The starting design is an 86-residue minibinder with three helices, modelled against a Flavobacteriaceae bacterium protein annotated as a sensor of an ECF-type sigma factor.

Target sequence: MKITTFKYYQYLVITLGLVFTLFGTAQEKRSFEERMERMKTIKRQYFNENISFTEKEKSAFWPVHDKHQEIIWGLHAREKKQLRKFRELGEQASEEDSSYFLDEMSKIEIERHQEKLRYFEELKTILPSSKILDQYKAEDDFKENLIKRYRRKDKARNP

Starting design: SMPEKMIAVLEAIFEFYSSLDSDIGRMLRPTYRSTRKRMKAVAKEAEEIPEIDPADTQASLMSLIQEFLARLYLVIKELDRRRAAQ

Structure prediction before any mutation:
């Protein structure tokens, strides 16, 4: 008889129950690529609903915007990495560690600014000024809508 | 944070079953390490890309925990087979 093995199955049932109680039901597993493509699709739909692009403008805009977004995400990732490294040092950070951190953060900020200018210059070659302004507004609104969606879901869980 | 809490739950599950039976721990450890690494990658991507919906992050992490528990079931079943054959 496998009494010990039977007990392990009982613990597994209890474990499943506790996990679902704490975190709810998972619906679908998604790879990073699928999540990124879904986000790009949602963003494209939002921009197309809020900016009156011609078909030529759409075809020119989206490759330019996608490249820009990739670069900005890369800079954000570098920034987060530097913050984690410096936070891990804590009170043991030397003056050299602090100086290096400040230098790296400065380099990231310079590169971010340079990329924003490069993007703006590129947009001027493919869009009229009014639609450049429209896409900046749509970007800000899209980010705000994501924040609001998240806060609604969080409030619903913790009333 | 929620991703950190979910990763801590994975670790607690692994430690619990490892303490119950060292053979479970040994057989499950490669899957635990792989699952933890994948969960950390999901959490890191969500931190580094603000446009990722937090609900998608939570669903991905929950699915990984469920996959780990499915593997745990198979480990228990395999251990049962081995001990019955002795």
């Amino acid at each position: 008889m496998k009494i010990t093995t039977f007990k392990y199955y009982q613990y597994l049932v209890i474990t499943l129950g506790l996990v679902f109680t704490l975190f709810g039901t998972a619906q679908e597993k998604r790879s990073f690529e699928e999540r990124m493509e879904r986000m790009k699709t949602i963003k494209r739909q939002y921009f197309n609903e809020n900016i009156s692009f011609t078909e030529k403008e759409k075809s020119a805009f989206w490759p330019v915007h996608d490249k820009h977004q990739e670069i900005i995400w890369g800079l954000h990732a570098r920034e987060k990495k530097q913050l984690r490294k410096f936070r891990e040092l804590g009170e043991q950070a030397s003056e050299e560690d602090s100086s290096y951190f400040l230098d790296e953060m400065s380099k990231i900020e310079i590169e971010r600014h340079q990329e924003k200018l490069r993007y703006f210059e590129e947009l001027k070659t493919i869009l009229p000024s009014s639609k450049i302004l429209d896409q900046y507004k749509a970007e800000d609104d899209f980010k705000e809508n994501l924040i609001k969606r998240y806060r609604r879901k969080d409030k619903a869980r913790n009333p | 944070s929620m991703p950190e809490k979910m990763i801590a739950v994975l670790e607690a599950i692994f430690e619990f079953y490892s303490s119950l039976d060292s053979d479970i721990g040994r057989m499950l450890r490669p899957t635990y390490r792989s699952t933890r690494k994948r969960m950390k990658a999901v959490a890191k991507e969500a931190e580094e890309i603000p446009e990722i919906d937090p609900a998608d992050t939570q669903a991905s992490l929950m699915s990984l925990i469920q996959e780990f528990l499915a593997r745990l079931y198979l480990v228990i079943k395999e251990l049962d087979r081995r001990r019955a054959a002795q």

The binder's first and third helices hold a largely hydrophobic stretch of the target, from T5 to F23. Its second helix brings acidic side chains up to the target's R35, K80 and R84, and the following loop lies across the target's F32, M36, M39 and W73. All structures and binding effects here are a model's predictions, plausible perhaps, but never measured. Mutations always refer to the binder, and each candidate is built on and compared with the baseline, the best design so far.

The first candidate, E48H+E67K, has a strongly negative predicted effect. In the starting design, binder E48 forms a salt bridge with target R84, and binder E67 forms another with target K29. Histidine removes one negative charge and lysine reverses the other. The model cannot place this candidate reliably, so lost charge pairing is only an inference from the old contacts.

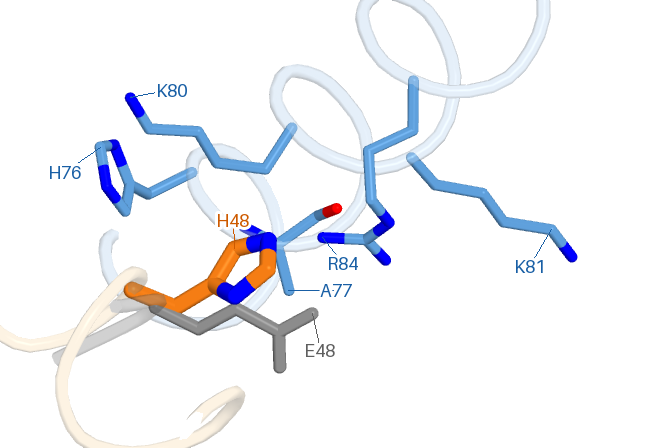
E48H is overlaid on the earlier pose near target A77, K80 and R84, with the old side chain gray, the new one orange and target residues blue. Dashes in these pictures mark polar contacts in a single prediction; the discussion ignores those that don't recur across predictions.

P50R+A84V is much less likely to bind, by the model, and its position on the target is uncertain. Binder P50 rests against target H76, while binder A84 only grazes target K2. Proline restricts the backbone, so replacing it may loosen the loop, and arginine adds positive charge near an already basic surface.

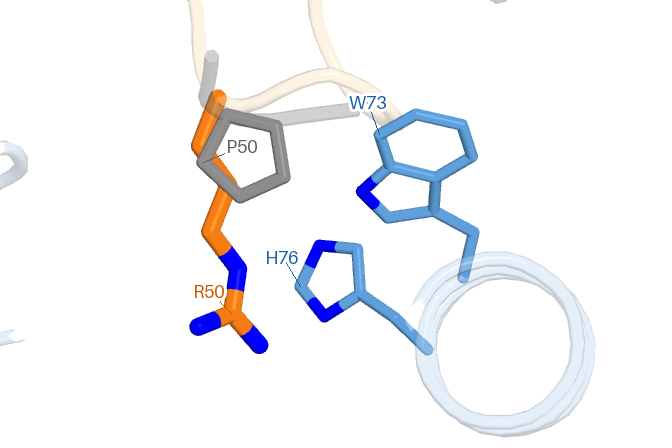
P50R is superimposed on the earlier pose beside target W73 and H76.

For I49N+A55S, the predicted effect is negative. Binder I49 nestles among target F32, M36 and W73, and binder A55 touches target K153. No dependable pose emerges, but a polar amide seems a poor substitute for isoleucine in such greasy surroundings.

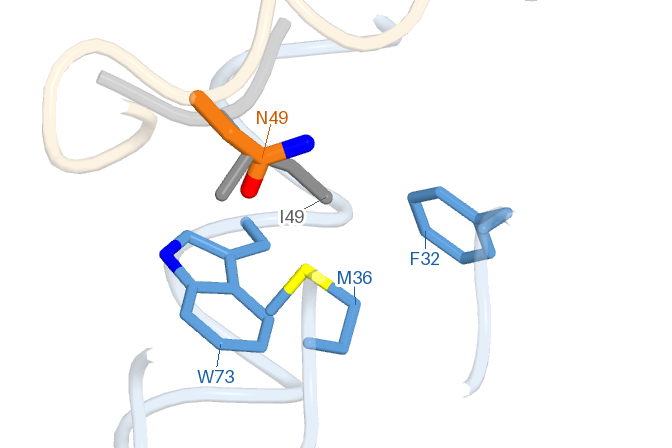
I49N is laid onto the earlier pose among target F32, M36 and W73.

The model rates E45Q+S60E as less likely to bind and leaves its placement unresolved. Binder E45 lies against target F32 and pairs with target R35. Glutamine keeps the shape but gives up the charge. Binder S60 only skims target R30 and R35, and an acid there evidently does not rescue the candidate.

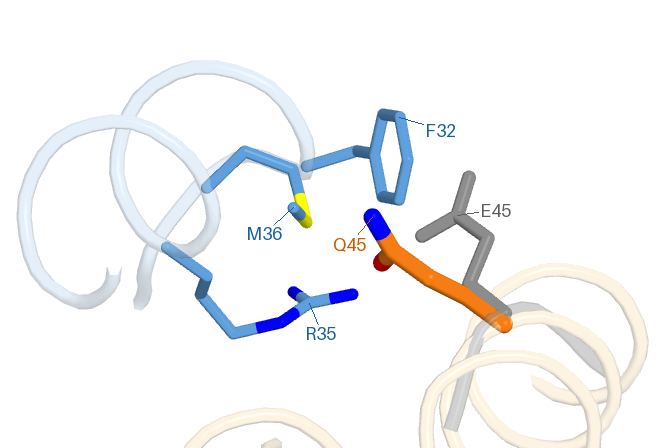
E45Q appears on the earlier pose with target F32, R35 and M36.

E48L+D53M has a large negative predicted effect. Leucine cannot maintain the salt bridge from binder E48 to target R84, whereas binder D53 has only a marginal contact with target R149 to lose. That makes position 48 the likelier cause, although there is no trustworthy pose to check.

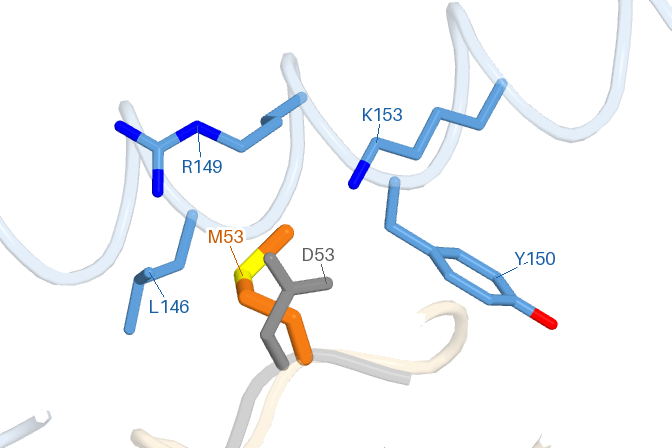
D53M is overlaid on the earlier pose near target L146, R149 and Y150.

With Y17W+R38K, the predicted effect is positive. Binder Y17 lies against target Y11 and hydrogen bonds to target T15 and the backbone of target Y11 and L12. Tryptophan gives up the backbone bonds but keeps the one to T15, and its larger ring spreads across target Y8, Y11 and L12. Nearby, binder L69 trades target L12 and T15 for V19, and binder I76 picks up target L12.

Meanwhile, binder R38 sits close to the like-charged target K29, and its lysine replacement makes no lasting contact. Broader packing, reduced repulsion or both could explain the gain. This candidate becomes the baseline.

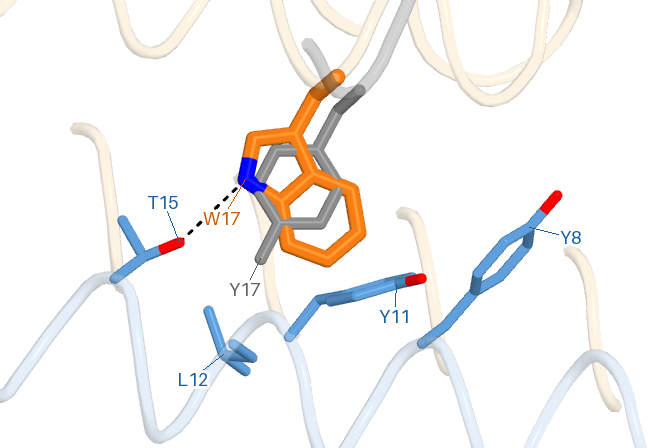
Y17W is shown with target Y8, Y11, L12 and T15.

I49N+I76L is far less likely to bind, by the model, which finds no convincing arrangement for it. Asparagine again replaces the isoleucine facing target F32, M36 and W73. Binder I76 fits against target Y8, Y9 and L12, and leucine, though similarly hydrophobic, branches differently and may not fill the same space.

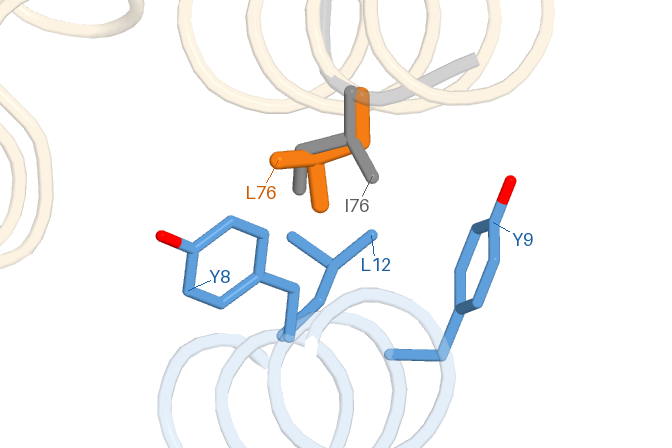
I76L is superimposed on the earlier pose against target Y8, Y9 and L12.

The predicted effect of M6N+E47R is sharply negative. Binder M6 covers target F23, and binder E47 forms a salt bridge with target R84. The new pose is unreliable, but both mutations look chemically mismatched: one offers a polar group to an aromatic ring, and the other sets arginine against arginine.

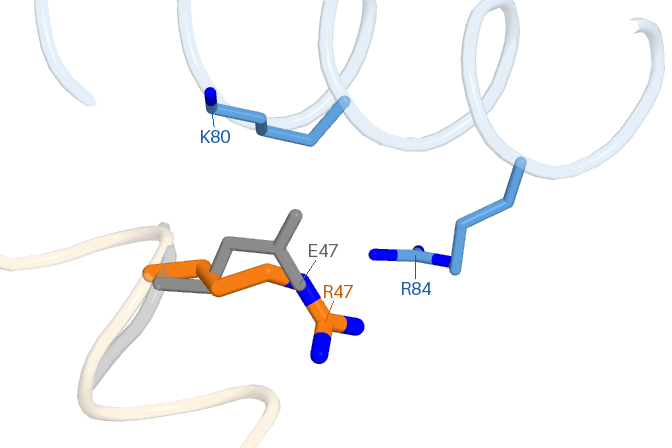
E47R is laid onto the earlier pose near target K80 and R84.

K44D+K77G is more likely to bind, by the model. Binder K44 presses against target R84 despite their matching charges, and aspartate turns that encounter into a salt bridge. Binder K77 hardly reaches target Y9, while glycine there makes a hydrogen bond to it through the binder's backbone. Contacts from binder F16 to target Y11 and binder L69 to target V19 disappear. Replacing repulsion with attraction is an appealing explanation, but glycine may contribute too. Both mutations join the baseline.

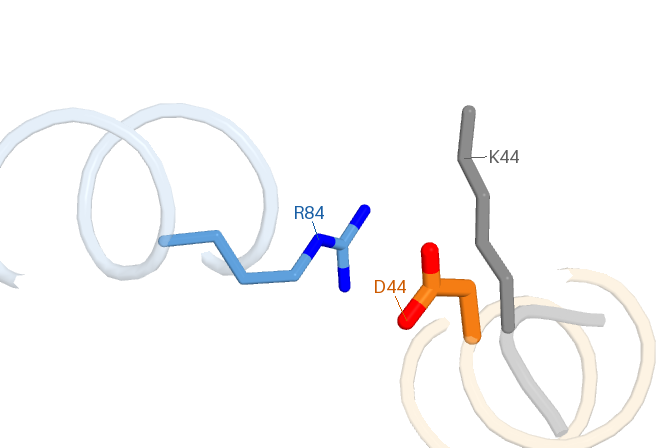
K44D is shown next to target R84.

For I49N+G77K, the model predicts a large negative effect. The binder shifts, and its N49 holds none of the isoleucine's contacts with target F32, M36 and W73. Restoring lysine at binder position 77 loses the hydrogen bond to target Y9. Binder F16 regains target Y11, but binder D44 leaves target R84 and binder E45 leaves target F32. I49N has now fared poorly with three different partners, which suggests that this site needs a hydrophobic side chain, although the mutation is never tested alone.

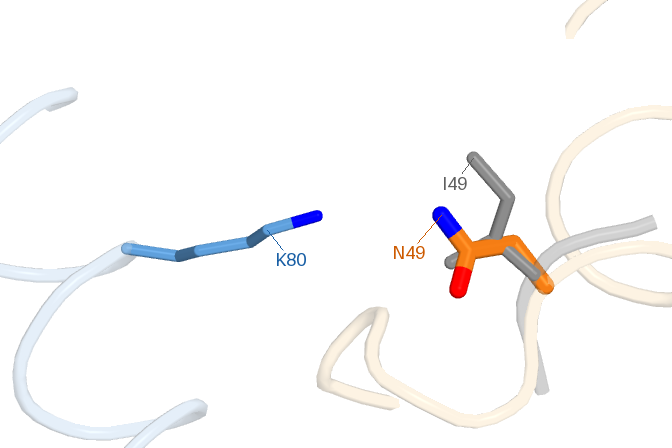
I49N is shown near target K80, with the old binder laid onto the new pose.

D44N+E51K comes out much less likely to bind in the model. Neutral asparagine at binder position 44 loses hold of target R84. Binder E51 lies along target M39 and F142 and hydrogen bonds to target W73, whereas lysine merely leans on W73. The pose moves, separating binder E45 from target F32 and R35, and a new salt bridge from binder D56 to target R84 does not compensate. Binder E51 is close to the like-charged target E139, so reversing its charge might seem helpful, but its other contacts may be worth more.

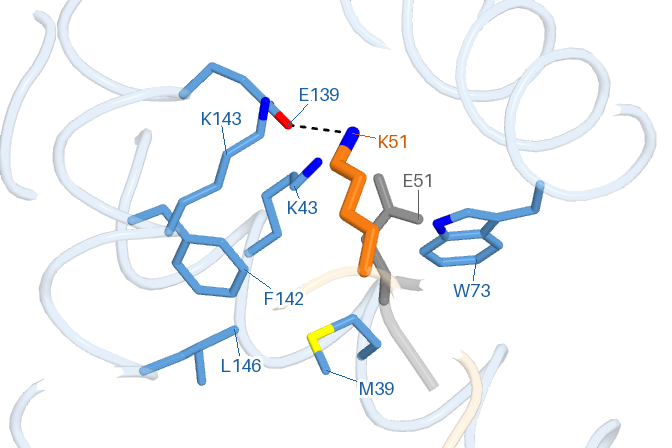
E51K is shown amid target M39, W73, E139 and F142.

Q58E+I65P has a strongly negative predicted effect, with no settled pose. Binder Q58 hydrogen bonds to the backbone of target F23, and glutamate lacks glutamine's donor group. Binder I65 contacts target V19 from within the third helix, which proline is liable to kink.

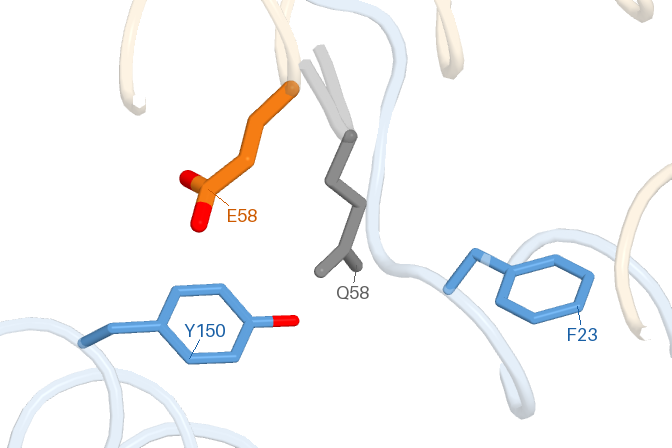
Q58E is overlaid on the earlier pose near target F23 and Y150.

By the model, I24V+E51S is far less likely to bind, and where it would sit is unclear. Both mutations shorten a side chain. Valine may fall short of target Y8, which binder I24 touches, and serine probably cannot span target M39, W73 and F142 as binder E51 does.

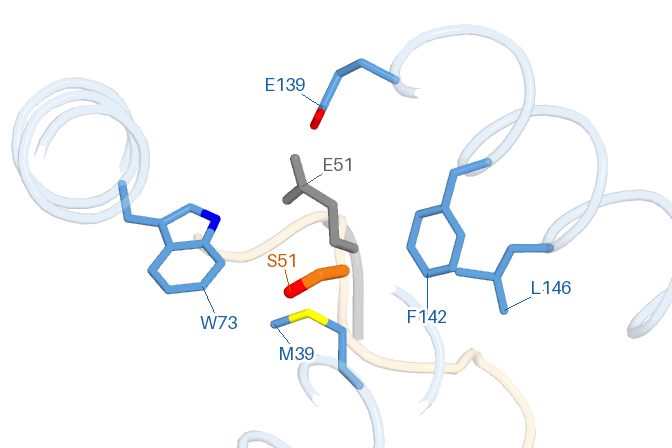
E51S is superimposed on the earlier pose near target M39, W73 and F142.

The predicted effect of E47F+E48D is negative. Binder F47 still touches target K80, but loses the glutamate's backbone hydrogen bond to target H76 and its salt bridge to target R84. The shorter binder D48 keeps target A77 and pairs with target K80, letting go of target K81 and R84. Binder D44 also gains a salt bridge to target K80, yet the result suggests that these new pairings cannot replace the glutamates' hold on R84.

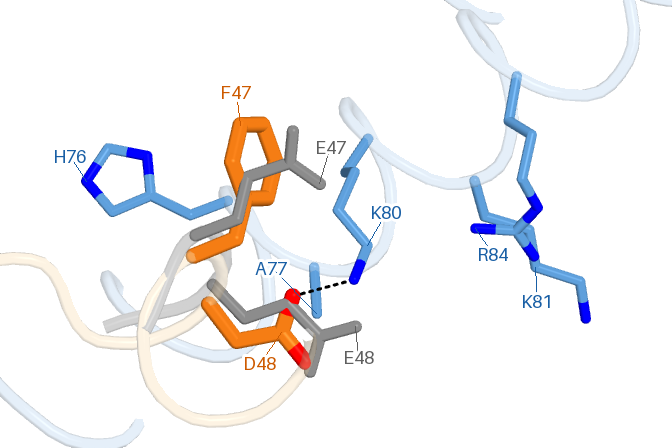
E47F and E48D are shown facing target H76, A77, K80, K81 and R84.

D53M+A55G has a positive predicted effect. Binder D53 only brushes target R38, whereas methionine reaches a hydrophobic patch formed by target M39, I42 and L146. Glycine at binder position 55 gives up a faint contact with target K153. Binder D56 now rests on target R38, though binder K40 comes near the like-charged target R84.

The new hydrophobic packing is the most visible explanation, but glycine could help the backbone adjust. The result also suggests that E48L was the trouble in the earlier pairing with D53M, although the baseline differed then. Both mutations are carried forward.

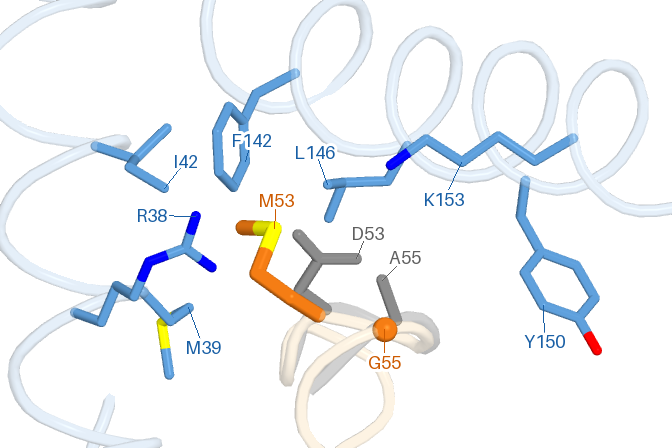
D53M and A55G are shown with target M39, I42, L146 and K153.

D21E+E51R is much less likely to bind, by the model, and cannot be positioned with confidence. Binder D21 hydrogen bonds to target Y8, a geometry that a longer acid may disturb. In this baseline, binder E51 touches target M39 and L146, hydrogen bonds to target W73 and forms a salt bridge with target K143. Arginine would repel that lysine.

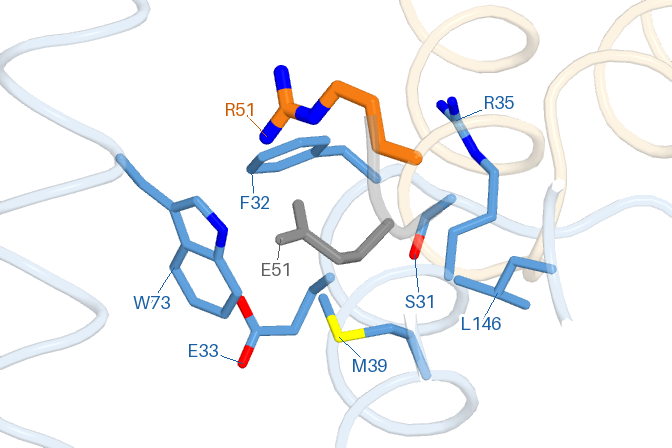
E51R is laid onto the earlier pose near target M39, W73 and L146.

For A59L+S60D, the predicted effect is large and negative. Binder A59 sits at the edge of target Q27 and E28, where leucine may be too bulky. Binder S60 now hydrogen bonds to the backbone of target R30, and aspartate lacks its hydroxyl donor. Without a reliable pose, neither explanation can be confirmed.

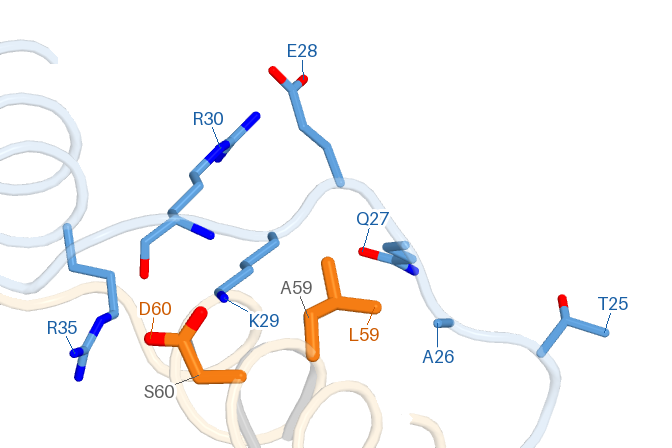
A59L and S60D are overlaid on the earlier pose beside target Q27, E28 and R30.

The best design overall carries Y17W+R38K+K44D+D53M+A55G+K77G. By the model, it is far more likely to bind than the starting design, and its interface is predicted with confidence.

Final design: SMPEKMIAVLEAIFEFWSSLDSDIGRMLRPTYRSTRKKMKAVADEAEEIPEIMPGDTQASLMSLIQEFLARLYLVIGELDRRRAAQ

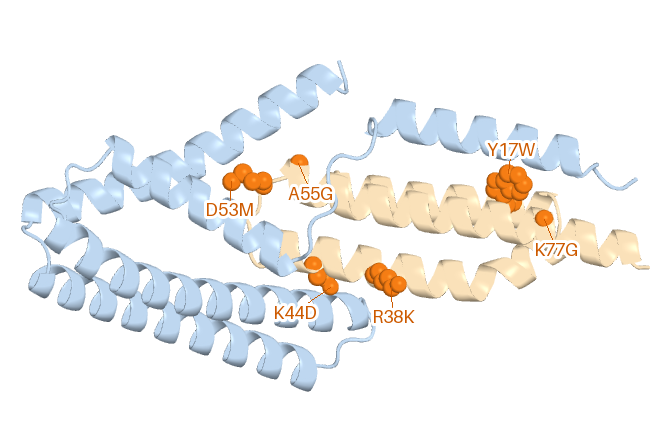
The final complex shows the target in pale blue and the binder in pale orange, with side chains that differ from the start as orange spheres.

Because the mutations come in pairs, preferences at single positions remain inferences. Along the target's N-terminal helix, the predictions favor broad hydrophobic coverage: a large aromatic at binder position 17 that can also hydrogen bond, supported by binder M6, I24, I65 and I76, with binder D21 and Q58 supplying polar contacts. In the binder's loop, they favor isoleucine at 49 against target F32, M36 and W73, proline at 50, glutamate at 51, and methionine at 53 against target M39, I42 and L146.

The target's basic residues call for well-placed acids: binder D44, E47 and E48 around target R84, binder E45 at target R35, and binder E67 at target K29. Small residues appear to suit binder positions 55, 59, 60 and 77. The predictions disfavor neutralizing or reversing those acids, putting polar side chains on the hydrophobic patches, placing proline within the third helix, and adding negative charge at binder position 60 simply because arginines lie nearby.